Side-chain changes in a minibinder against a phage tail assembly protein

The target is a phage tail assembly protein from Duodenibacillus massiliensis, or possibly one domain of it.

Target sequence: MNVVHKLLRPVAFEDKTYDMIPLDLDSLSGRDIKEAKKEFDLANPRKVSMVLSADTDFAAFLAARASKLPVELFDYIPAPDYVAITQAVINYLLFSGWAEAEAQAIKQAKLTVEKEQAEATSTKE

Starting binder sequence: SDLVERLSRELREAIERLRRQGDEESERKARYLEFILELLEEKSQEAKQSGDKEEARRVLANIAEQLSTIVFIAQQKIREAEERASN

Predicted structure:
Amino acid sequence: MNVVHKLLRPVAFEDKTYDMIPLDLDSLSGRDIKEAKKEFDLANPRKVSMVLSADTDFAAFLAARASKLPVELFDYIPAPDYVAITQAVINYLLFSGWAEAEAQAIKQAKLTVEKEQAEATSTKE
Amino acid sequence: SDLVERLSRELREAIERLRRQGDEESERKARYLEFILELLEEKSQEAKQSGDKEEARRVLANIAEQLSTIVFIAQQKIREAEERASN
Repeated sequence: MNVVHKLLRPVAFEDKTYDMIPLDLDSLSGRDIKEAKKEFDLANPRKVSMVLSADTDFAAFLAARASKLPVELFDYIPAPDYVAITQAVINYLLFSGWAEAEAQAIKQAKLTVEKEQAEATSTKE
Repeated sequence: SDLVERLSRELREAIERLRRQGDEESERKARYLEFILELLEEKSQEAKQSGDKEEARRVLANIAEQLSTIVFIAQQKIREAEERASN
């Protein structure tokens, strides 16, 4: 999905002024996902996100990669623009198949832990 | 009475409305949302059974935030589908 989001007002950041954010979500690679997750974890070391596909903070890191802009810029855009952009990312994740894949991976990890716990209990006897 | 249960109910109702649209795209969206709803409901039950009440509150707040976002997006998809049907 390629969207050009016009900002409610121009934003100056570092030595540039931005009046729109170009989102090319279809350009995101597996590397972009991995790097966004690393950056998200570093910035939010205590946050445990239940589902990344619906996490607004994670969505901002993906938006930065989809726009090829610094993630810090998103701290300075008007709040309605931030909400609109992060919701566009979450909508993409929910309906591109990634949310289903994330849910399945979480379910499989839970089944593995339950099997290991059952085996550990049997060993103690 | 609790926020996670109310939001889960709202999302389930939105999923049903998407399924009633009858087309394959709406059914695909409903299926994805149902997977996420089931996961979040399961995690909410696990949190409620935890012995760490402060951790449980943090987890339930995170689940409620994520459910609220998903409900909003699902309602947008329903409005879009209803607009197409009226044209």

All structures and outcomes here come from computation, and no affinity has been measured.

The K29N mutant ranks better than the starting design. In the binder's second helix, Asn29 rests against target Phe95, as lysine did. Binder Ile36 gains contact with target Leu94, while binder Lys77 loses its hydrogen bond to target Asn91. A short, neutral side chain may sit more easily beside this hydrophobic patch. The mutant becomes the baseline, the best design so far, on which new mutations are made and against which they are judged.

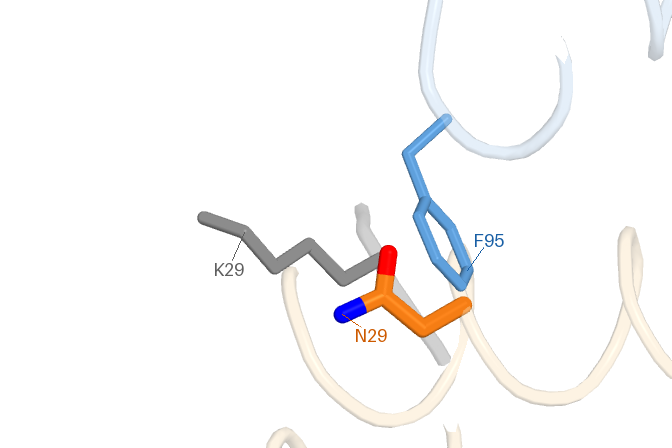
K29N beside target Phe95, with the old side chain in gray, the new one in orange and target residues in blue. Each close-up shows one of several predicted models, with close polar atoms joined by dashes; some don't hold up in repeat predictions, and the text doesn't count them.

With E55I+I63M+Q66E, in the third helix, predicted affinity decreases. Position 55 loses its faint touch on target Val48, while Met63 reaches target Met50, which isoleucine did not steadily contact in this baseline. Glu66 keeps glutamine's contact with target Ala54 and adds hydrogen bonds to the backbone of target Met50 and Val51, but brings a negative charge close to target Asp55. That repulsion may outweigh the new contacts. The baseline stands.

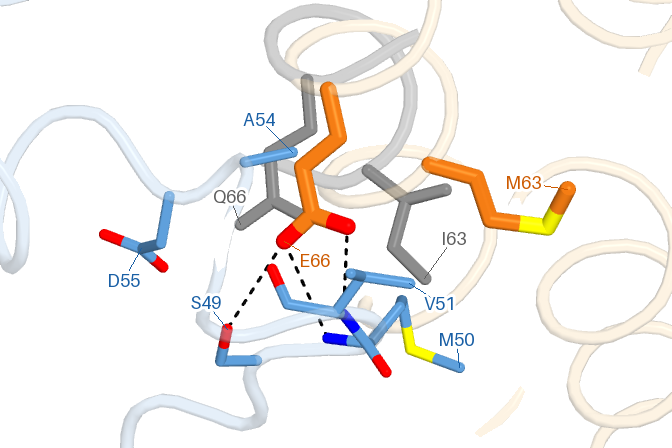
Q66E and I63M with target Ser49, Met50, Val51, Ala54 and Asp55.

F35A comes out ahead in the prediction. The baseline's phenylalanine, in the second helix, only grazes target Ala103 and Lys107, whereas alanine fits against target Glu100. Binder Lys43 also gains contact with target Val51, and binder Glu55 with target Val48. Removing a bulky, underused ring plausibly lets the helix settle against the target. Ala35 joins Asn29 in the baseline.

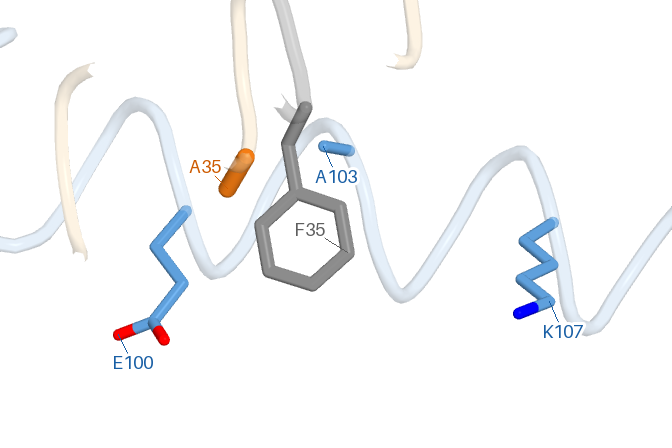
F35A with target Glu100, Ala103 and Lys107.

The L33F+L39I+N62D mutant is far less likely to bind, by the model. Leu33 lay against target Phe95, but Phe33 merely brushes target Leu94. Ile39 keeps target Val51 and Ile106 and loses Ala103, and position 62 trades light contact with target Met50 and Asp55 for Lys47. Binder Tyr32 and Gln66 find new hydrogen bonds, yet Asn29 and Tyr32 both leave target Phe95. Lost coverage of that ring is a plausible cause, and the mutations are dropped.

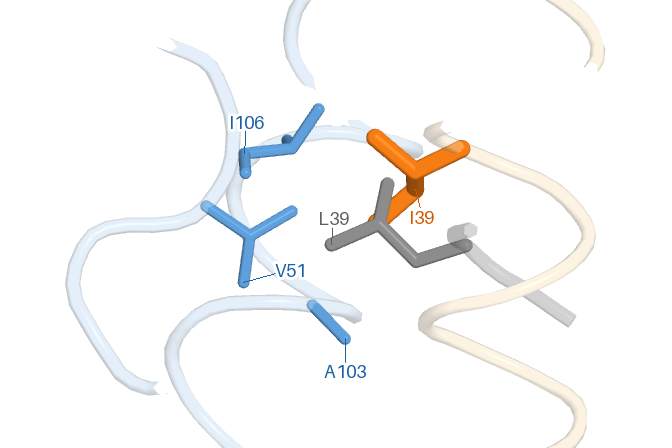
L39I with target Val51, Ala103 and Ile106.

R31H+F72H+K77F ranks far worse, and the model cannot place the binder with confidence. In the baseline, Arg31 forms a salt bridge with target Glu100, Phe72 lies against target Gln87, and Lys77 touches target Phe95. Histidine is shorter than arginine and mostly uncharged, so it is a poor substitute in a salt bridge. With no reliable structure, however, the loss cannot be traced to one mutation. None is kept.

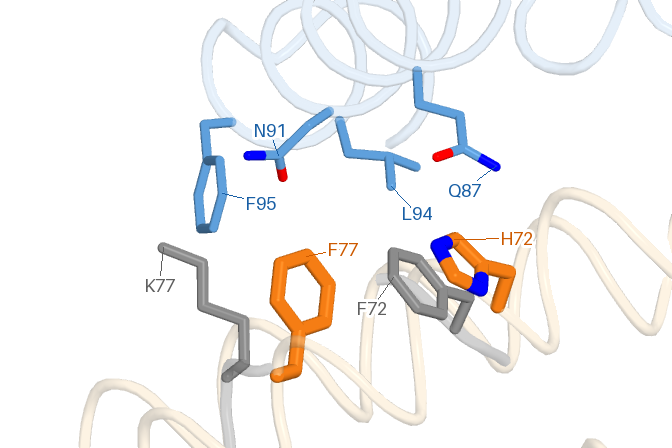
K77F and F72H with target Gln87, Asn91, Leu94 and Phe95.

Predicted affinity decreases for L39N+E42D+E46S, along the second helix. Leu39 spanned target Val51, Ala103 and Ile106, and polar Asn39 retains only Ile106. Asp42 grazes target Lys110 much as glutamate did, but Ser46 cannot maintain the salt bridge to that lysine. A new salt bridge from binder Glu38 to target Lys107 apparently does not make up for the lost nonpolar contact and charge pairing. The baseline is unchanged.

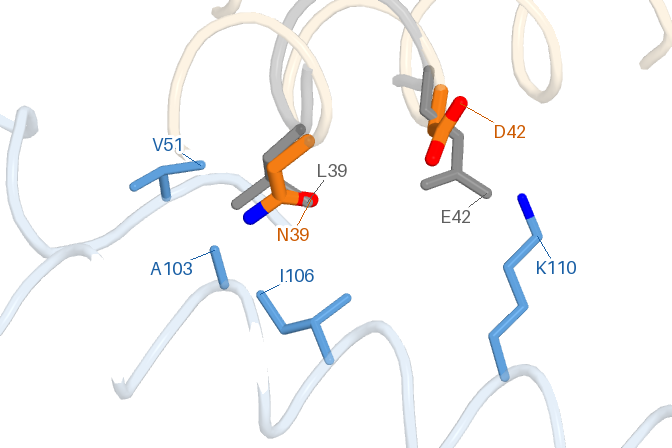
L39N and E42D with target Val51, Ala103, Ile106 and Lys110.

R31W+Y32N+K77M falls far behind in the prediction, with no dependable placement on the target. Tryptophan cannot reproduce the salt bridge from Arg31 to target Glu100. Asparagine lacks the broad ring with which Tyr32 covered target Leu94, Phe95, Gly97 and Glu100, and methionine replaces the lysine beside target Phe95. Any of these could contribute, and all are set aside.

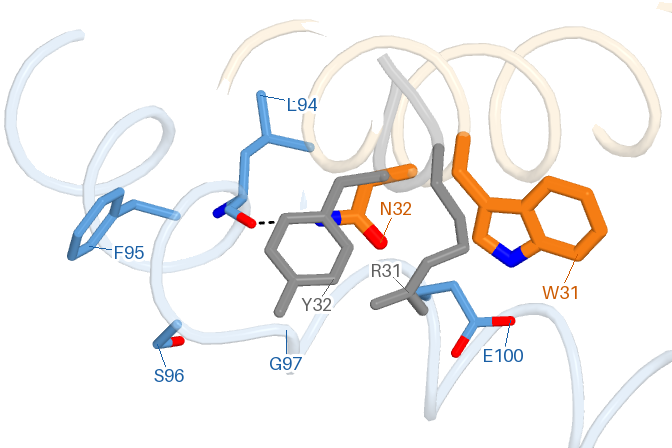
Y32N and R31W with target Leu94, Phe95, Ser96, Gly97 and Glu100.

For L39V+K77P, predicted affinity increases. Val39 gives up target Val51, keeps Ala103 and Ile106, and adds Lys107, while Pro77 takes over lysine's contact with target Phe95. Binder Glu38 pairs with target Lys107, Glu42 meets target Lys110 and Lys43 meets target Ile106, although binder Glu55 leaves target Val48. The compact valine may let the second helix lie closer to the target's helix. Proline usually strains a helix, and its own effect is not isolated here. Both mutations enter the baseline.

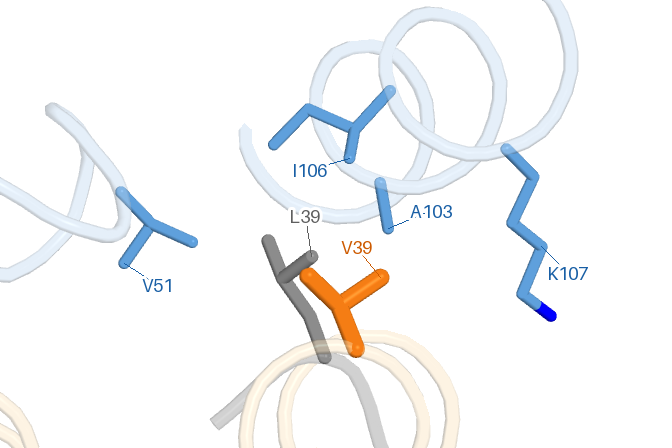
L39V with target Val51, Ala103, Ile106 and Lys107.

L40I ranks about level with the baseline. Leucine sits against target Val51, and isoleucine, which branches closer to the backbone, touches it only lightly. The closeness of this contact seems to matter little, and Leu40 stays.

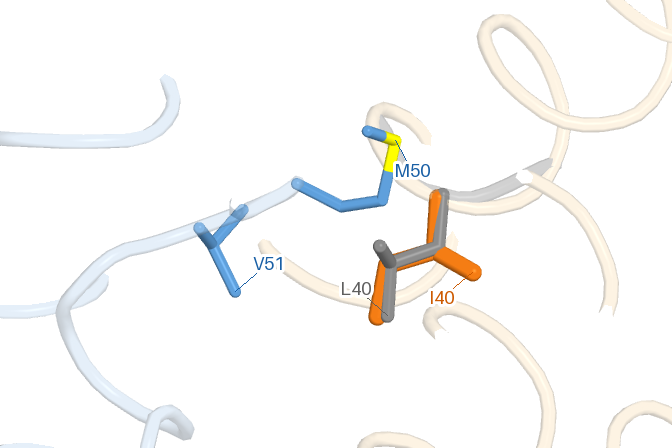
L40I with target Met50 and Val51.

Q21V+K43Y+R58K is more likely to bind, by the model. Position 21, in the first helix, has no persistent target contact in either form. Tyr43 keeps lysine's contacts with target Met50 and Ile106 and adds Lys110. Its ring suits these nonpolar surfaces, and the swap removes a positive charge near the target lysine. Lys58 reaches target Val48, which arginine did not, and binder Asn62 gains contact with target Val48 and Ser49. The credit cannot be divided, and all three mutations are carried forward.

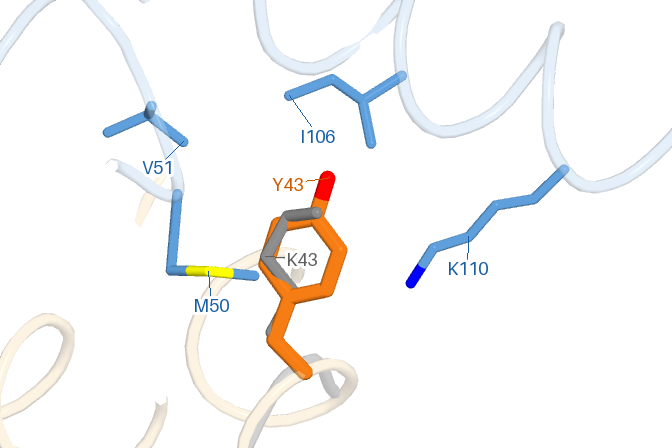
K43Y with target Met50, Val51, Ile106 and Lys110.

E46V ranks worse. Glutamate formed a salt bridge with target Lys110, whereas the short, uncharged valine makes no lasting contact, and binder Tyr43 also slips off target Ile106. This single mutation supports the earlier suggestion from E46S that the charge pair is useful. Glu46 is retained.

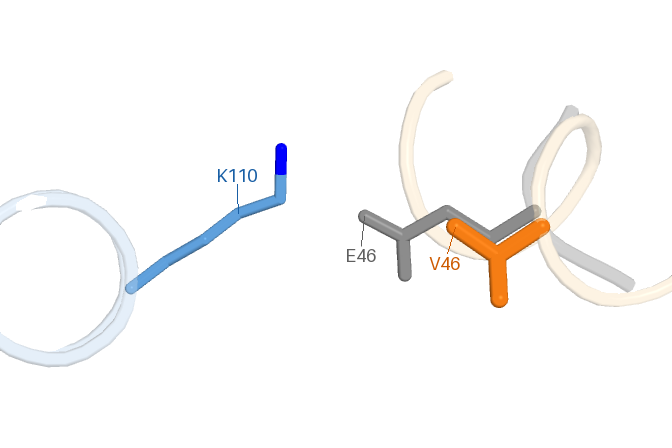
E46V with target Lys110.

With V39D+F72H, predicted affinity decreases sharply and the binder's position becomes uncertain. Val39 lay among target Ala103, Ile106 and Lys107, where aspartate would probably pay heavily for shedding water against nonpolar groups. His72 replaces the phenylalanine beside target Gln87 and also appeared in an earlier mutant that lacked a reliable placement, so it may share the blame. Neither is adopted.

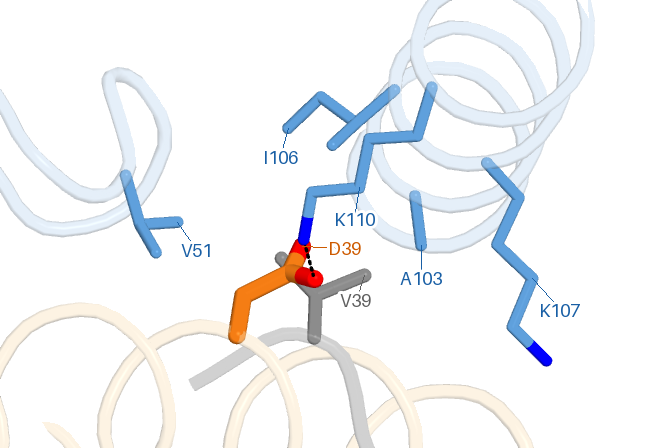
V39D with target Val51, Ala103, Ile106, Lys107 and Lys110.

R28K leaves predicted affinity essentially unchanged. Neither side chain at this second-helix position holds a contact with the target, and the positive charge is conserved. The baseline keeps Arg28.

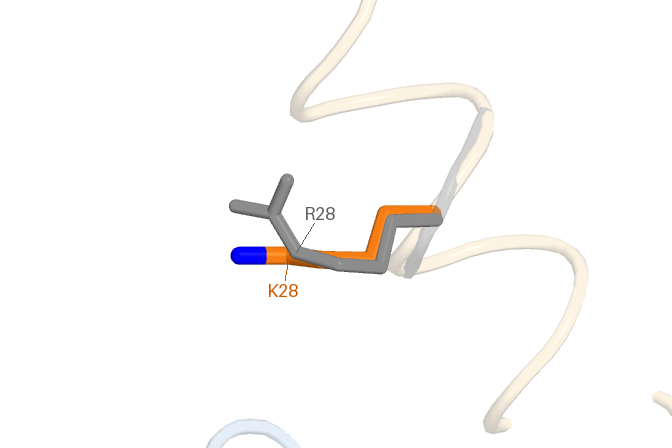
R28K, with no target residue close enough to be drawn.

E38D comes out about even in the prediction. Glutamate forms a salt bridge with target Lys107, which the shorter aspartate only skims. This pairing appears more dispensable than the one at binder position 46, although aspartate does preserve the negative charge. Glu38 remains.

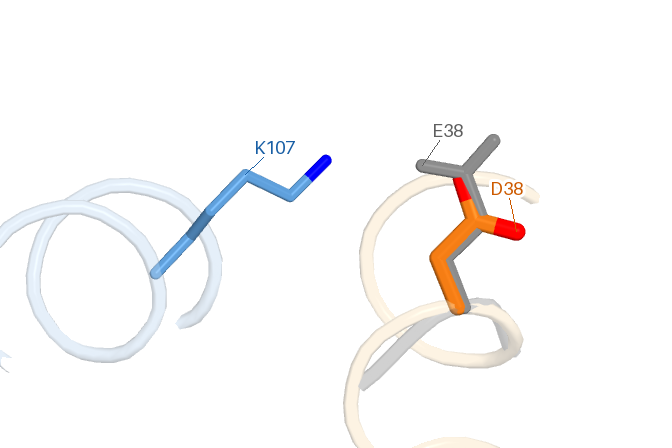
E38D with target Lys107.

The F72Y mutant is about as likely to bind as the baseline, by the model. Both rings lie against target Gln87, and the added hydroxyl brings no new contact. The site appears to accept either six-membered aromatic ring, and Phe72 is kept.

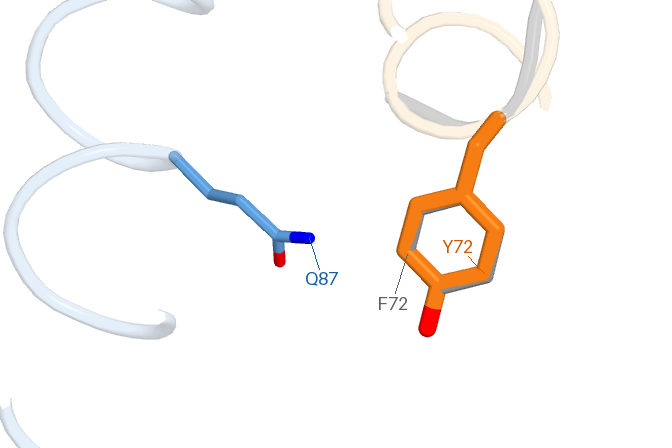
F72Y with target Gln87.

Q66H+F72W ranks far worse and yields no trustworthy arrangement of the complex. In the baseline, Gln66 hydrogen-bonds to target Ser49 and the backbone of Val51 while nestling against Val51 and Ala54. A rigid histidine ring may be unable to match the reach and geometry of that amide. Tryptophan also adds bulk beside target Gln87, so the cause remains open. Both are discarded.

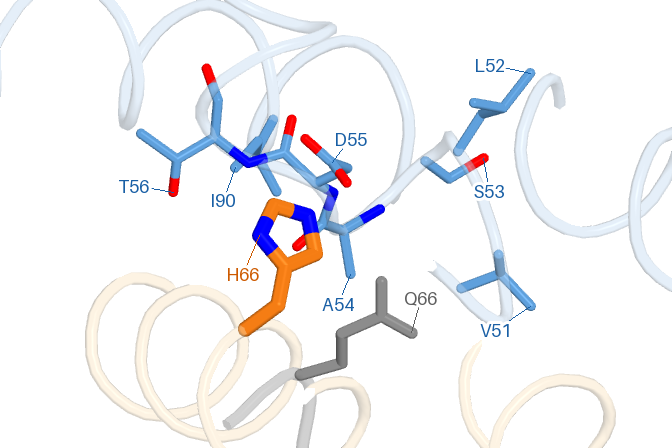
Q66H laid onto the baseline's pose, with target Val51, Leu52, Ser53, Ala54, Asp55, Thr56 and Ile90.

Y32V+N62G+I73V comes out behind in the prediction. Tyr32 covered target Phe95, Ser96, Gly97 and Glu100, but valine reaches only Glu100, which binder Arg31 and Ala35 no longer press against. Glycine forfeits the hydrogen bonds from Asn62 to the backbone of target Val48 and Met50, and can loosen a helix. Val73 keeps isoleucine's contacts with target Gln87, Ile90 and Asn91, making the other two mutations the likelier causes. The baseline holds.

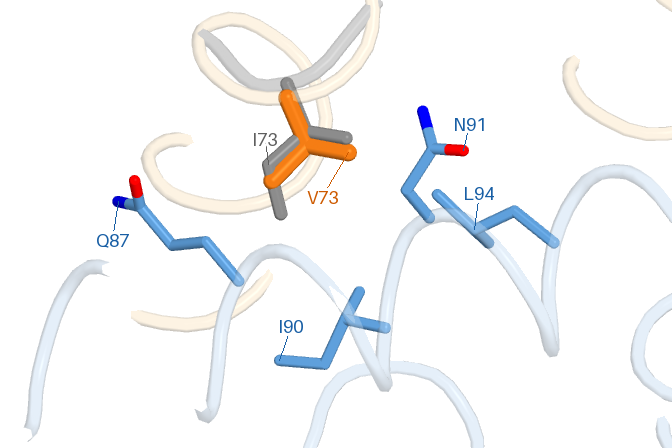
I73V with target Gln87, Ile90, Asn91 and Leu94.

Predicted affinity decreases greatly with A35Q+E38Y+N62H. Gln35 still meets target Glu100 but restores bulk where alanine improved on phenylalanine. Tyr38 exchanges the salt bridge to target Lys107 for a glancing touch. His62 keeps contact with target Met50 but loses asparagine's backbone hydrogen bonds, while binder Gln66 loses its bond to target Ser49 and Tyr43 leaves target Ile106. The weakened hold on the target's loop may explain much of the decline, and the mutant is not kept.

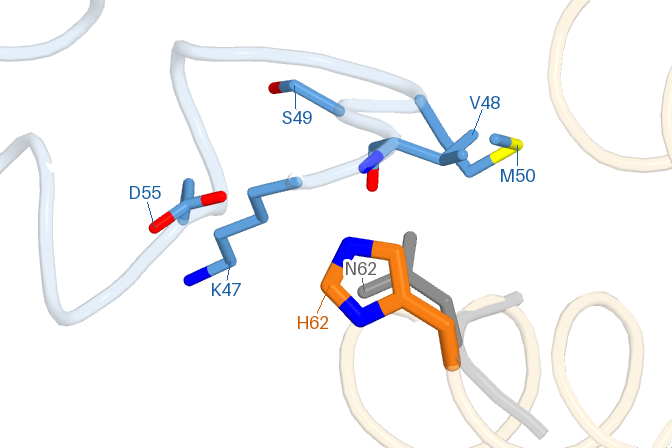
N62H with target Lys47, Val48, Ser49, Met50 and Asp55.

The best design overall is Q21V+K29N+F35A+L39V+K43Y+R58K+K77P. It ranks far better than the starting design, and its interface is predicted with confidence.

Final binder sequence: SDLVERLSRELREAIERLRRVGDEESERNARYLEAILEVLEEYSQEAKQSGDKEEARKVLANIAEQLSTIVFIAQQPIREAEERASN

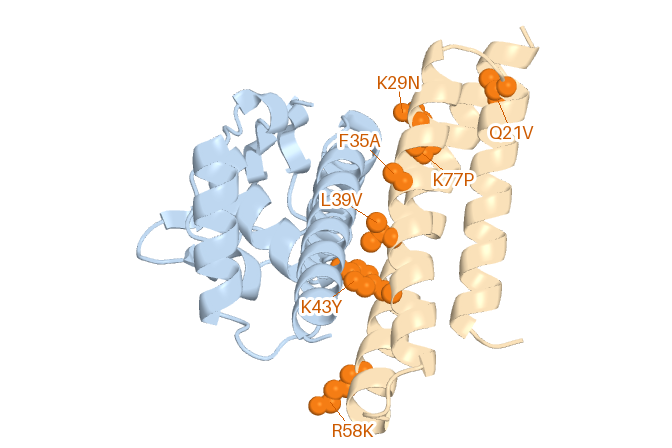
The final complex, with the target in pale blue, the binder in pale orange and the side chains that differ from the start as orange spheres.

Along the target's helix from Glu100 to Lys110, the predictions favor compact side chains flanked by complementary charges. The binder does best with alanine at 35, valine at 39 and tyrosine at 43, which links that helix to target Met50. Binder Glu46 pairs usefully with target Lys110, and Arg31 with target Glu100, though the latter is never tested alone. Mutants with more bulk at 35, a polar or charged group at 39, or no acid at 46 rank worse.

Around target Phe95, the favored arrangement is a short Asn29, the broad ring of Tyr32 and nonpolar Leu33, with Pro77 tolerated alongside. Binder Ile73 covers target Ile90 and Asn91, and either phenylalanine or tyrosine at 72 suits target Gln87. Histidine and tryptophan at 72 appear only in combinations that fall far behind.

At the target's loop from Val48 to Val51, the predictions favor neutral amides at binder positions 62 and 66 that hydrogen-bond to the backbone, with Val59 and Ile63 against target Met50. Every mutant replacing either amide ranks worse, always in company with other mutations. Binder positions 28, 38 and 40 accept conservative swaps. The predictions argue against bringing an acid close to target Asp55, uncovering target Phe95, or giving up the hydrogen bonds to this loop.